Mutating a nanobody (VHH) against a YhcH/YjgK/YiaL family protein, one design at a time

Target, YhcH/YjgK/YiaL family protein: MIIGNLNALPQAGLPLALRQILSRPECSLAALTAREDGRFQPADSDWYCTIGTAQTQAAEQRHTEYHHQWADIQVILSGKETIHAGTLYSGQPDDEQRKPDLFISQQTPQSVTLHLHAGDFAVFLPGEPHQALCAFATPAPVRKAVFKVPRSMLEAP
Starting nanobody, numbered sequentially along the chain: QVQLQESGGGLVQAGGSLRLSCTASGRTDSIYRMGWFRQAPGKDREFVAAIFIVGRAPDNAGSVKGRFTISRDNAKNTVYLQMNSLKPEDTAVYYCAATTEGFYRDPEDYDYWGQGTQVTVSS

A model of the two together, with the target as the first chain:
Amino acid sequence: MIIGNLNALPQAGLPLALRQILSRPECSLAALTAREDGRFQPADSDWYCTIGTAQTQAAEQRHTEYHHQWADIQVILSGKETIHAGTLYSGQPDDEQRKPDLFISQQTPQSVTLHLHAGDFAVFLPGEPHQALCAFATPAPVRKAVFKVPRSMLEAP
Amino acid sequence: QVQLQESGGGLVQAGGSLRLSCTASGRTDSIYRMGWFRQAPGKDREFVAAIFIVGRAPDNAGSVKGRFTISRDNAKNTVYLQMNSLKPEDTAVYYCAATTEGFYRDPEDYDYWGQGTQVTVSS
């Protein structure tokens, strides 16, 4: 789990592959904020980004998820989001796979709470559980850019 | 399990109006977002509009913004698409879709789909 802000990438201590992605001109906070909603993927990239507005909910209405094949870079474009996250991978063999590479953890995240504002990002590596789209105080819209980065880009030879 | 049933499609002249309905049944308490996609012959399904169950915030594709209005009746588990100022390019099969967690416009983010209802707009 890596936390930072798009206006301060060197301070986040990102793996080189992730820093190269977020350093692209089209991935600046201004560029992402100005972009229309939807998915984009540069022609030669194995990663992609999806932009959309979600609705936050009370934490008890939010599931905890994790991935095996992909890392998430979750960027706040506008609004606020609370994310509860675990530092320990605890996925079970019988956990529900709700979608391809989206697993639902039966355990609540135990150790980390993030309060994210515009420009903030959180990186969840493969296996890291996270309970996203939790409200600060009351449910509200939050606009996000979510990058999906394949595991192979993170694993150096 | 969630089942979706569309109704209200048909033939209409350009400039006319139609109202589509989609009623959800089964485990409807798990639904996060419901909406509409459309598919013209020989094209991919494209996003039309969706609404969050919490907060009721609508999300409309730019091509239909200002002409189509999405709304929900909580008591009936029904989503409505009011289509005004219809154009021949709106001719398509309209599909109701529901998701338990997705908030994007991509079809892959939706878990449940209706059978589709034909909308035909004549010149």

Structures and binding changes alike are computed here, and no measurement has confirmed the direction of any of them.

1. The first design carries D29->S and F52->H. In the baseline, D29 (CDR1) has no lasting contact with the target, while F52 (CDR2) lies against the target's T53, A54 and Q55. Computationally, the binder carrying both mutations binds comparably to the baseline, which stays as it was. S29 still touches nothing steadily. H52 keeps A54 and Q55 and adds a hydrogen bond to the backbone of T53. Histidine is still an aromatic ring, only a more polar one, which probably helps it stand in for phenylalanine.

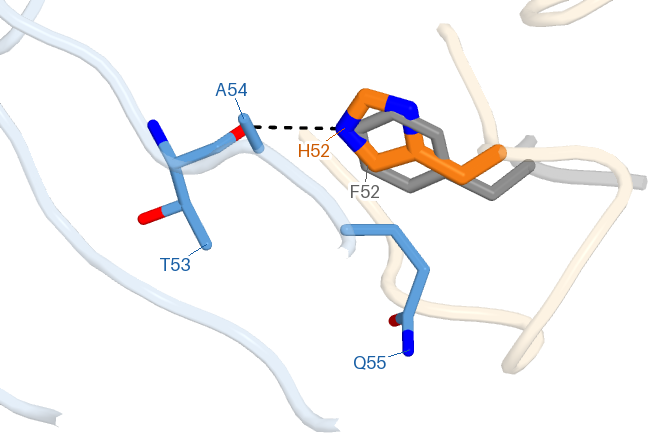
Close-up of F52->H with target residues T53, A54 and Q55; the old side chain is gray, the new one orange and the target blue. Each close-up shows one of several predicted models, with close polar atoms joined by dashes; the description keeps to bonds found in a majority of the models.

2. This design has one mutation, F52->V, at the same CDR2 position, where the baseline phenylalanine covers the target's T53, A54 and Q55. Predicted binding after F52->V is far worse than that of the baseline, so F52 stays. The model can't place the variant reliably, so there are no new contacts to trust. A likely reason is size: valine is smaller and has no ring to spread over those three residues.

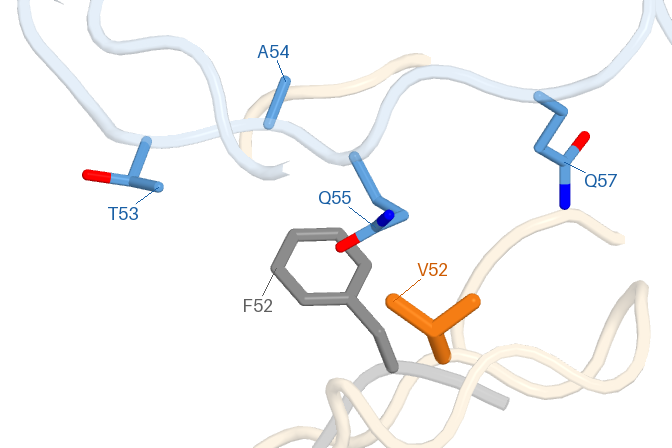
Close-up of F52->V with target residues T53, A54, Q55 and Q57.

3. Next come R33->K, F103->L and Y110->R together. In the baseline, R33 (CDR1) only grazes the target's T53, F103 (CDR3) sits on G52, A54 and L133, and Y110 (CDR3) lightly meets K99. Predicted binding to the target is strongly reduced, tentatively, and the baseline is kept. Again the pose is too uncertain to read contacts from. R110 would bring a positive charge near the target's own K99, which may hurt, but three mutations moved at once and none can be blamed alone.

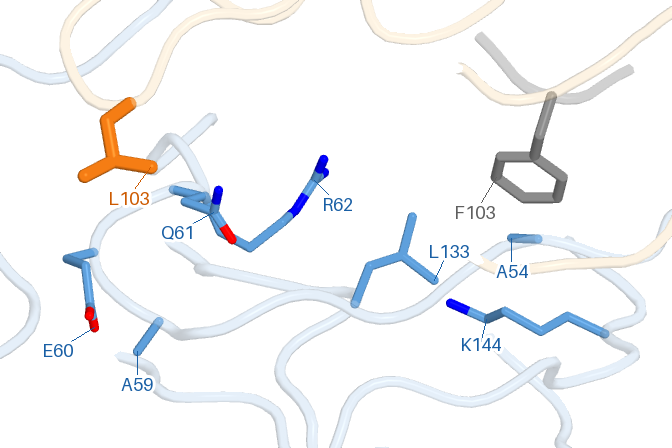
Close-up of F103->L, the variant laid onto the earlier design's pose, with target residues A54, A59, E60, Q61, R62, L133 and K144.

4. This design pairs F52->Y with D106->Q. F52 has the target contacts already described, and D106 (CDR3) just brushes the target's R39 and T50. Computationally, the binder carrying the pair binds far less favorably than the baseline, which doesn't change. No dependable pose comes out, so the new contacts are unknown. Glutamine gives up a negative charge close to R39, a plausible cost, though the pair doesn't show which mutation matters.

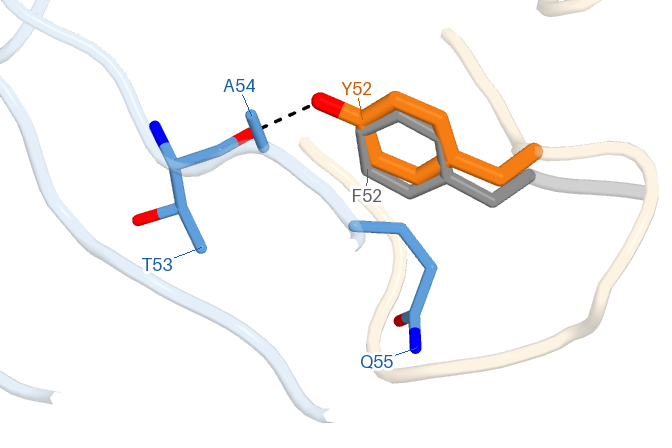
Close-up of F52->Y with target residues T53, A54 and Q55.

5. Here F52->H returns, joined by F103->I and D111->E. In the baseline, F52 covers T53, A54 and Q55, F103 covers G52, A54 and L133, and D111 (CDR3) forms a salt bridge with the target's K99. Predicted binding after these mutations is better than that of the baseline, so H52, I103 and E111 are all carried forward. H52 again hydrogen-bonds to the backbone of T53. I103 now lies along T50, I51, G52, T53 and A54, and E111 rests on R98 and K99, though without a modelled salt bridge. The wider reach of greasy I103 may be part of the gain, but the three aren't separated.

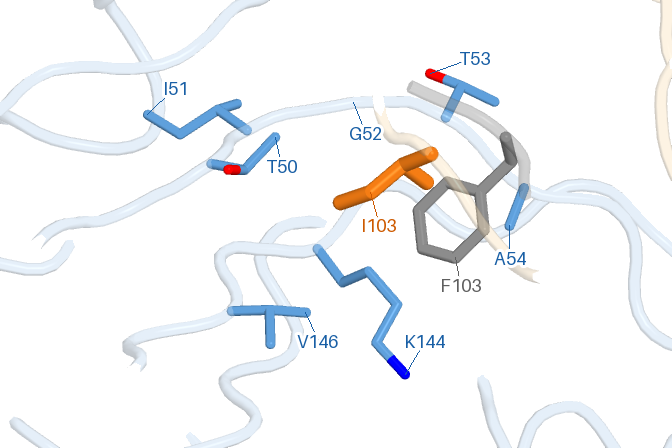
Close-up of F103->I with target residues T50, I51, G52, T53, A54, K144 and V146.

6. The single mutation is D109->E, in CDR3. D109 holds the target's K99 twice in the new baseline, by a hydrogen bond from its backbone and by a salt bridge. Predicted binding to the target is strongly reduced, tentatively, and D109 stays. E109 shows the same two interactions with K99, so its own contacts don't explain the drop. What does change is nearby: I103 loses T50, I51 and G52. Perhaps the longer acid shifts the loop slightly.

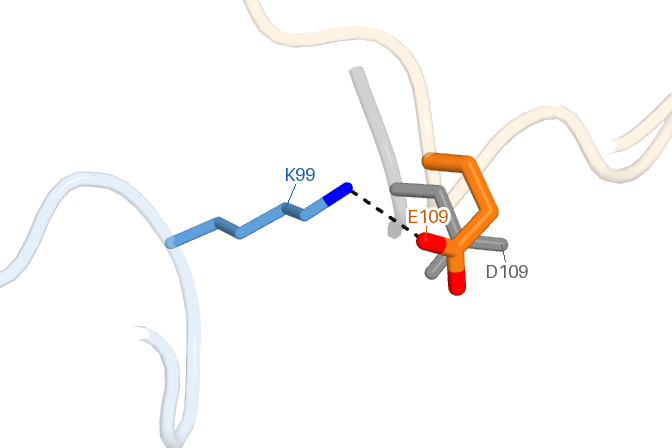
Close-up of D109->E with target residue K99.

7. This design combines Y32->V (CDR1) and E101->S (CDR3). Y32 hydrogen-bonds to the backbone of the target's Q55 and lies on Q57 and L133. E101 forms a salt bridge with K99 and touches L102, although it also sits near the like-charged E65. Computationally, the binder carrying both binds unfavorably compared with the baseline, which is retained. V32 only skims Q57 and R62, and S101 only skims L102. Both replacements are smaller and neither can repeat the lost polar contact, a likely reason, but the shares can't be divided.

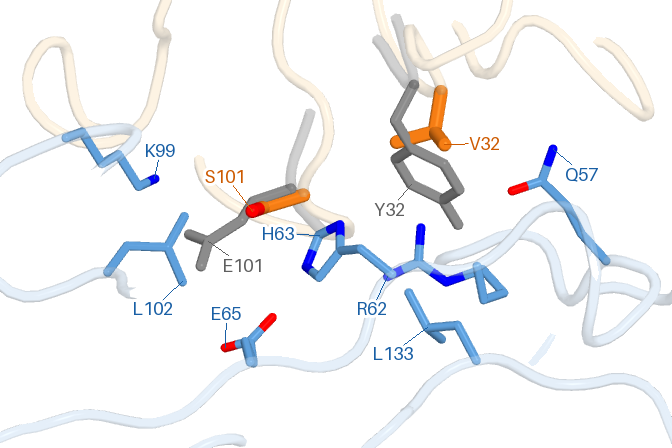
Close-up of Y32->V and E101->S with target residues Q57, R62, H63, E65, K99, L102 and L133.

8. Two CDR2 mutations come next, H52->Y and G55->Q. H52 hydrogen-bonds to the backbone of the target's T53 and covers A54 and Q55, while the binder's G55 merely grazes the target's Q55. Predicted binding after the pair is on par with that of the baseline, which is left unchanged. Y52 reproduces every contact of H52. The binder's Q55 now lies on the target's Q55 and hydrogen-bonds to the backbone of T56, but V54 lets go of Q57 and I103 of T53. Gains and losses may simply cancel.

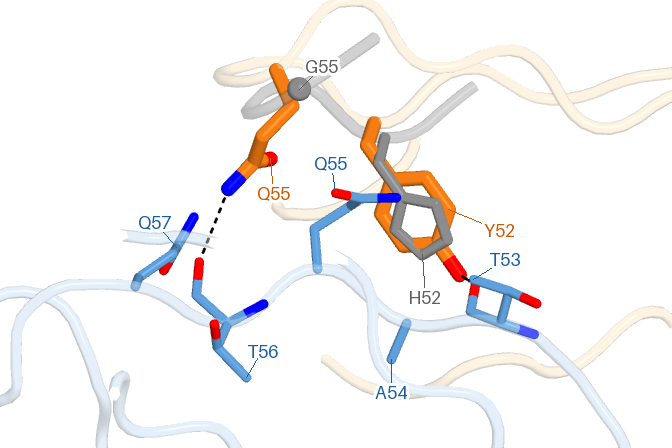
Close-up of H52->Y and G55->Q with target residues T53, A54, Q55, T56 and Q57.

9. I103->V is tested alone. I103 runs along the target's T50, I51, G52, T53 and A54. Predicted binding to the target is reduced, tentatively, so isoleucine stays. V103 keeps G52, T53 and A54 but no longer reaches T50 or I51. E111 picks up a salt bridge with K99, while T100 loses its hydrogen bond to R98. The simplest inference is that valine, one carbon shorter, fills this greasy spot less well.

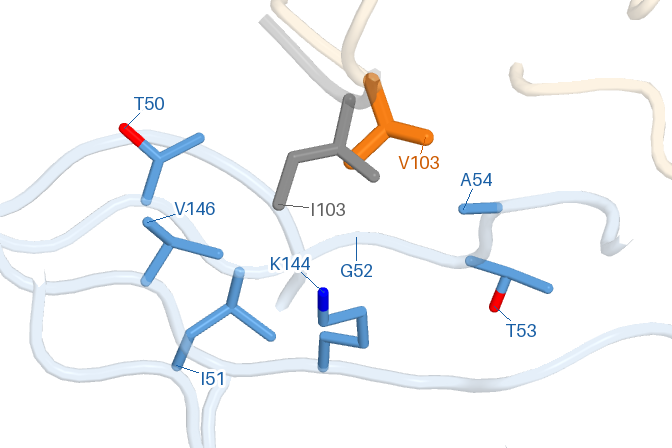
Close-up of I103->V with target residues T50, I51, G52, T53, A54, K144 and V146.

10. A57->V is also a single mutation, late in CDR2. A57 has no steady contact with the target in the baseline. Computationally, the binder carrying A57->V binds favorably compared with the baseline, and V57 joins H52, I103 and E111 in the new one. V57 now rests on the target's T53, and E101 gains H63, although I103 gives up T53 and T100 its hydrogen bond to R98. The added nonpolar surface of valine probably accounts for some of the gain.

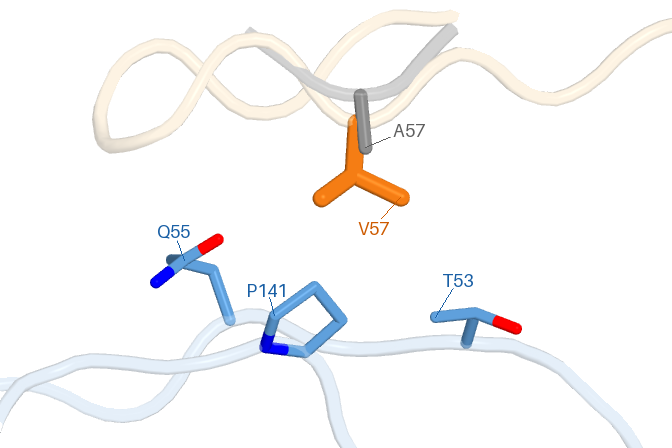
Close-up of A57->V with target residues T53, Q55 and P141.

11. This design has Y32->L, V54->I and D109->G. Y32 hydrogen-bonds to the backbone of the target's Q55 and lies on Q57 and L133, V54 (CDR2) covers Q55 and Q57, and D109 gives K99 a backbone hydrogen bond. Predicted binding after the three mutations is far worse than that of the baseline, which stands. L32 and I54 each keep only Q57, G109 just grazes K99, and V57 loses T53. Leucine can't make tyrosine's hydrogen bond and glycine has no acid to offer K99; either could contribute, but the trio hides how much.

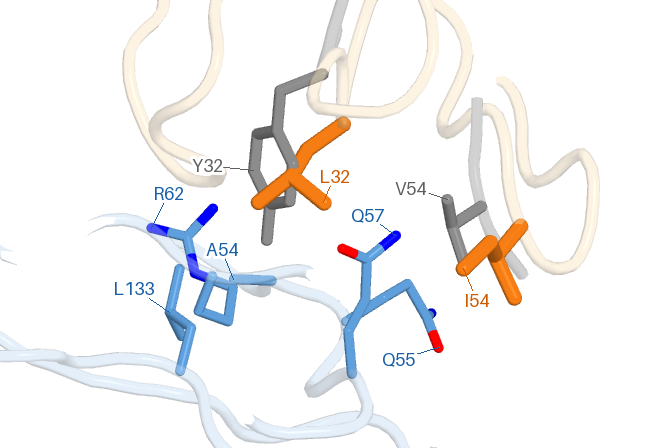
Close-up of Y32->L and V54->I with target residues A54, Q55, Q57, R62 and L133.

12. E101->T stands alone. In this baseline E101 touches the target's H63 and L102 and sits close to the like-charged E65. Predicted binding to the target is reduced, tentatively, so E101 remains. T101 actually meets more residues, H63, R98 and L102, and hydrogen-bonds to K99. Elsewhere V57 loses T53, and I103 loses T50 and I51. Easing the repulsion from E65 evidently isn't enough in the model; the missing negative charge beside basic R98 and K99 may matter more.

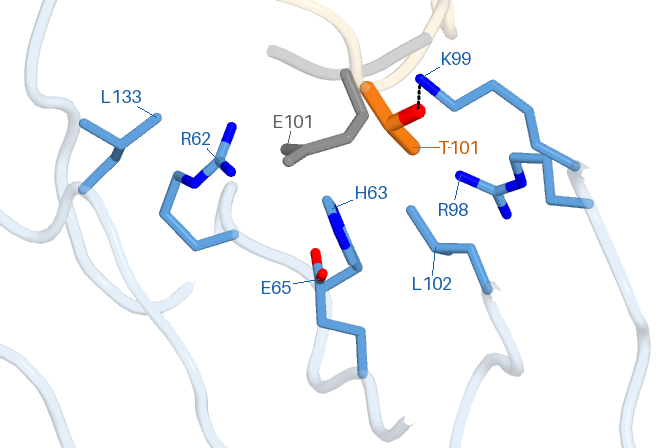
Close-up of E101->T with target residues R62, H63, E65, R98, K99, L102 and L133.

13. V54->T and D106->E come together. V54 lies on the target's Q55 and Q57, and D106 forms a salt bridge with R39. Computationally, the binder carrying the pair binds far more favorably than the baseline, so T54 and E106 are both carried forward. On their own contacts this is surprising: T54 only grazes Q55, and E106 only grazes R39. H52, however, leaves the T53 backbone and A54 to hydrogen-bond with Q57, and I103 regains T53. A more polar patch facing Q57 may help, but the contacts don't fully explain so large a gain, nor say which mutation brings it.

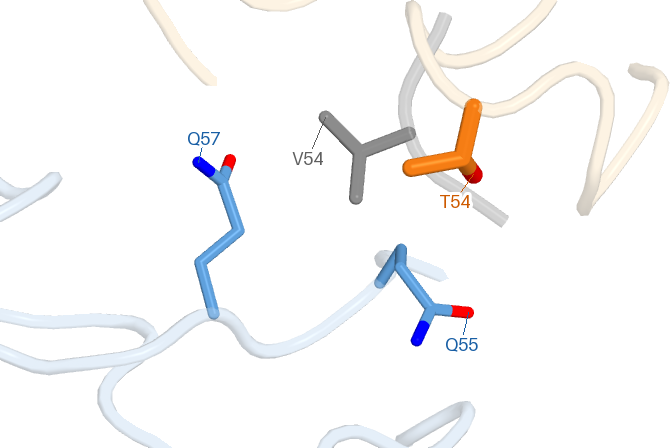
Close-up of V54->T with target residues Q55 and Q57.

14. T54->R changes that CDR2 position again, by itself. T54 has only a light contact with the target's Q55. Predicted binding after T54->R is worse than that of the baseline, and threonine stays. R54 reaches Q57 and Q61 but touches both only in passing. Those glutamines are neutral, so the long side chain probably finds no partner for its charge.

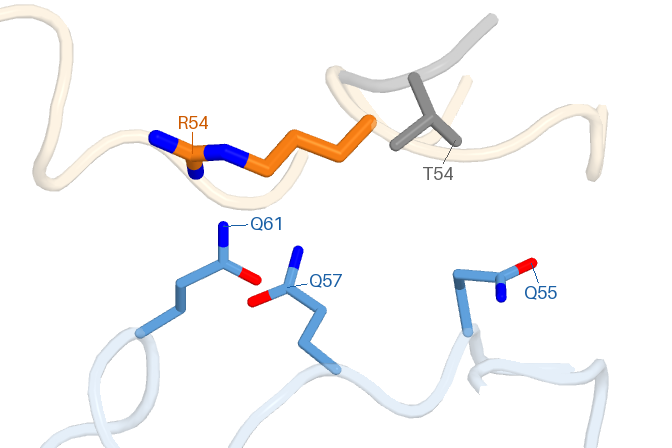
Close-up of T54->R with target residues Q55, Q57 and Q61.

15. Now two tyrosines, T54->Y and V57->Y. T54 grazes the target's Q55, while V57 covers T53, A54, Q55 and P141. Predicted binding to the target is strongly reduced, tentatively, and neither mutation is kept. Y54 covers Q57 and hydrogen-bonds to Q61; Y57 covers T53, Q55 and P141 and hydrogen-bonds to Q55. Yet H52 loses its hydrogen bond to Q57, and E111 its salt bridge with K99. Two bulky side chains may crowd their neighbors, though the pair can't say which is worse.

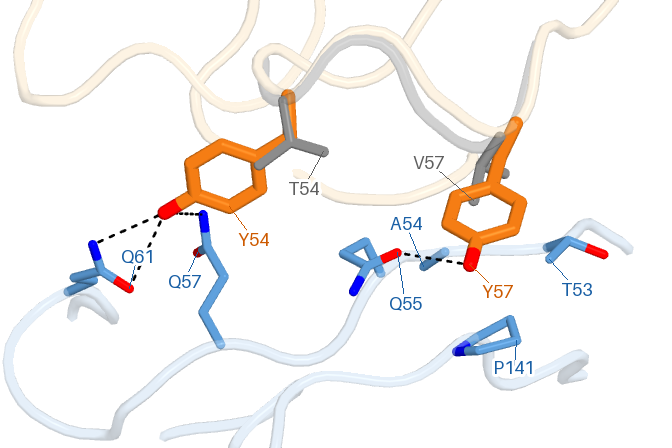
Close-up of V57->Y and T54->Y with target residues T53, A54, Q55, Q57, Q61 and P141.

16. H52->F and I103->F put the starting residues back at both positions. H52 touches the target's Q55 and Q57 and hydrogen-bonds to Q57; I103 lies along T50, I51, G52, T53 and A54. Computationally, the binder carrying both binds far less favorably than the baseline, which holds. F52 covers T53, A54 and Q55, and F103 covers T50, I51, G52, A54 and V146, so contact is still plentiful. Phenylalanine can't replace the hydrogen bond to Q57, a possible part of the loss, but the two effects aren't separated.

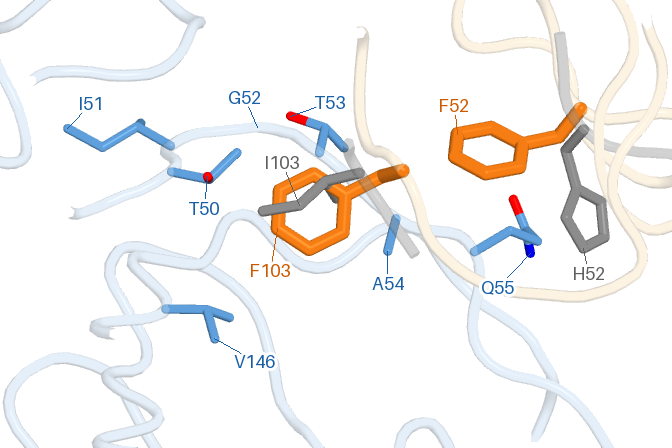
Close-up of I103->F and H52->F with target residues T50, I51, G52, T53, A54, Q55 and V146.

17. T100->R is a single CDR3 mutation. T100 rests on the target's R98. Predicted binding after T100->R is worse than that of the baseline, so T100 stays. R100 gains a salt bridge with E96 but also sits near R98, which has the same charge. E101 loses its salt bridge with K99, and H52 its hydrogen bond to Q57. Repulsion from R98, together with those losses, plausibly outweighs the new salt bridge.

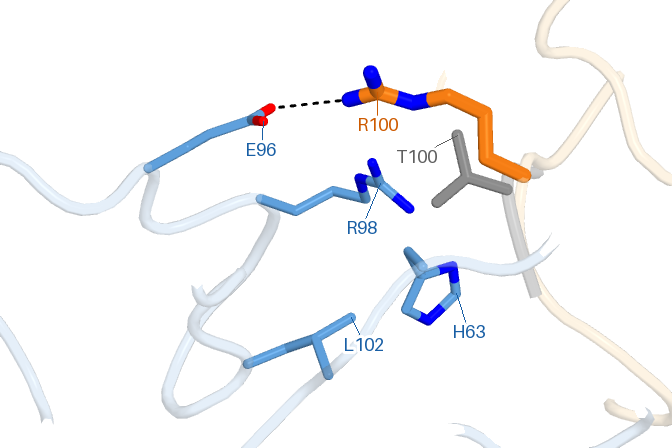
Close-up of T100->R with target residues H63, E96, R98 and L102.

18. This design has Y104->L and E111->R, both in CDR3. Y104 lies on the target's T50, while E111 covers R98 and K99 and forms a salt bridge with K99. Predicted binding to the target is strongly reduced, tentatively, and the baseline is unchanged. L104 only brushes T53 and A54. R111 forms a salt bridge with E96 but comes close to like-charged R98, and H52 loses its hydrogen bond to Q57. Reversing the charge beside R98 and K99 is a likely problem, though the loss of the tyrosine may add to it.

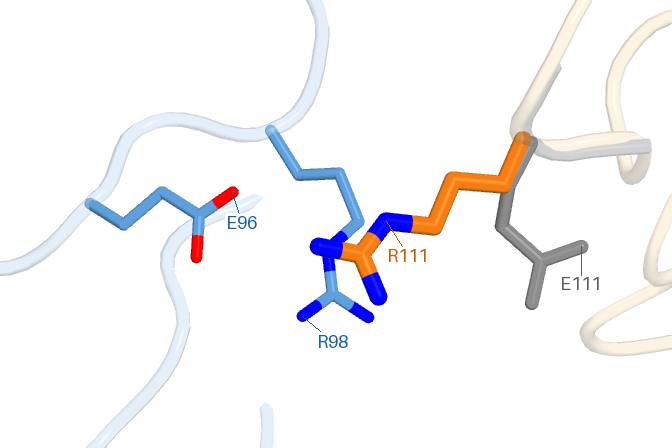
Close-up of E111->R, the old binder laid onto the new pose, with target residues E96 and R98.

The overall best is design 13, predicted to bind far better than the start. It carries F52->H, V54->T, A57->V, F103->I, D106->E and D111->E: QVQLQESGGGLVQAGGSLRLSCTASGRTDSIYRMGWFRQAPGKDREFVAAIHITGRVPDNAGSVKGRFTISRDNAKNTVYLQMNSLKPEDTAVYYCAATTEGIYREPEDYEYWGQGTQVTVSS

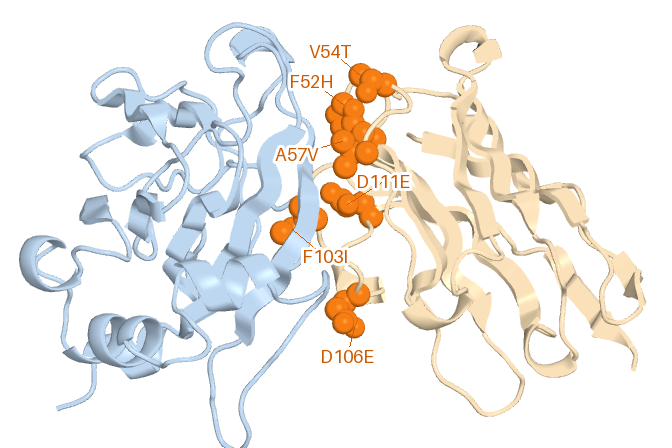
The whole final complex, with the target pale blue, the binder pale orange and the side chains that differ from the start shown as orange spheres.

What does this target want from a binder? The predictions favor a nonpolar CDR3 side chain at 103, against the target's strand residues T50 to A54. Isoleucine beats valine there in a clean comparison; leucine and phenylalanine appear only in poorer designs with other mutations. At 57, valine clearly beats alanine, while tyrosine is doubtful because it was tried only alongside Y54.

Position 52 faces T53 to Q57 and seems to want a ring that can also hydrogen-bond. Histidine serves well, tyrosine matched it in one pair, and valine alone fails badly. At 54, small threonine is favored over arginine; its advantage over valine is tied up with D106->E. Y32 looks worth keeping for its hydrogen bond to the Q55 backbone, although it was only ever changed in company.

Around the target's R98 and K99, the predictions favor acids on the binder. E101 is better than threonine despite its neighbor E65, and D109 is better than even glutamate, so length matters as well as charge. E111 fits the same pattern, less certainly. Avoid adding positive charge here: T100->R is predicted to weaken binding by itself, and the designs with R110 or R111 do worse still, though other mutations share the blame. Finally, don't simply count contacts, since several designs gain them and are still predicted to bind less well.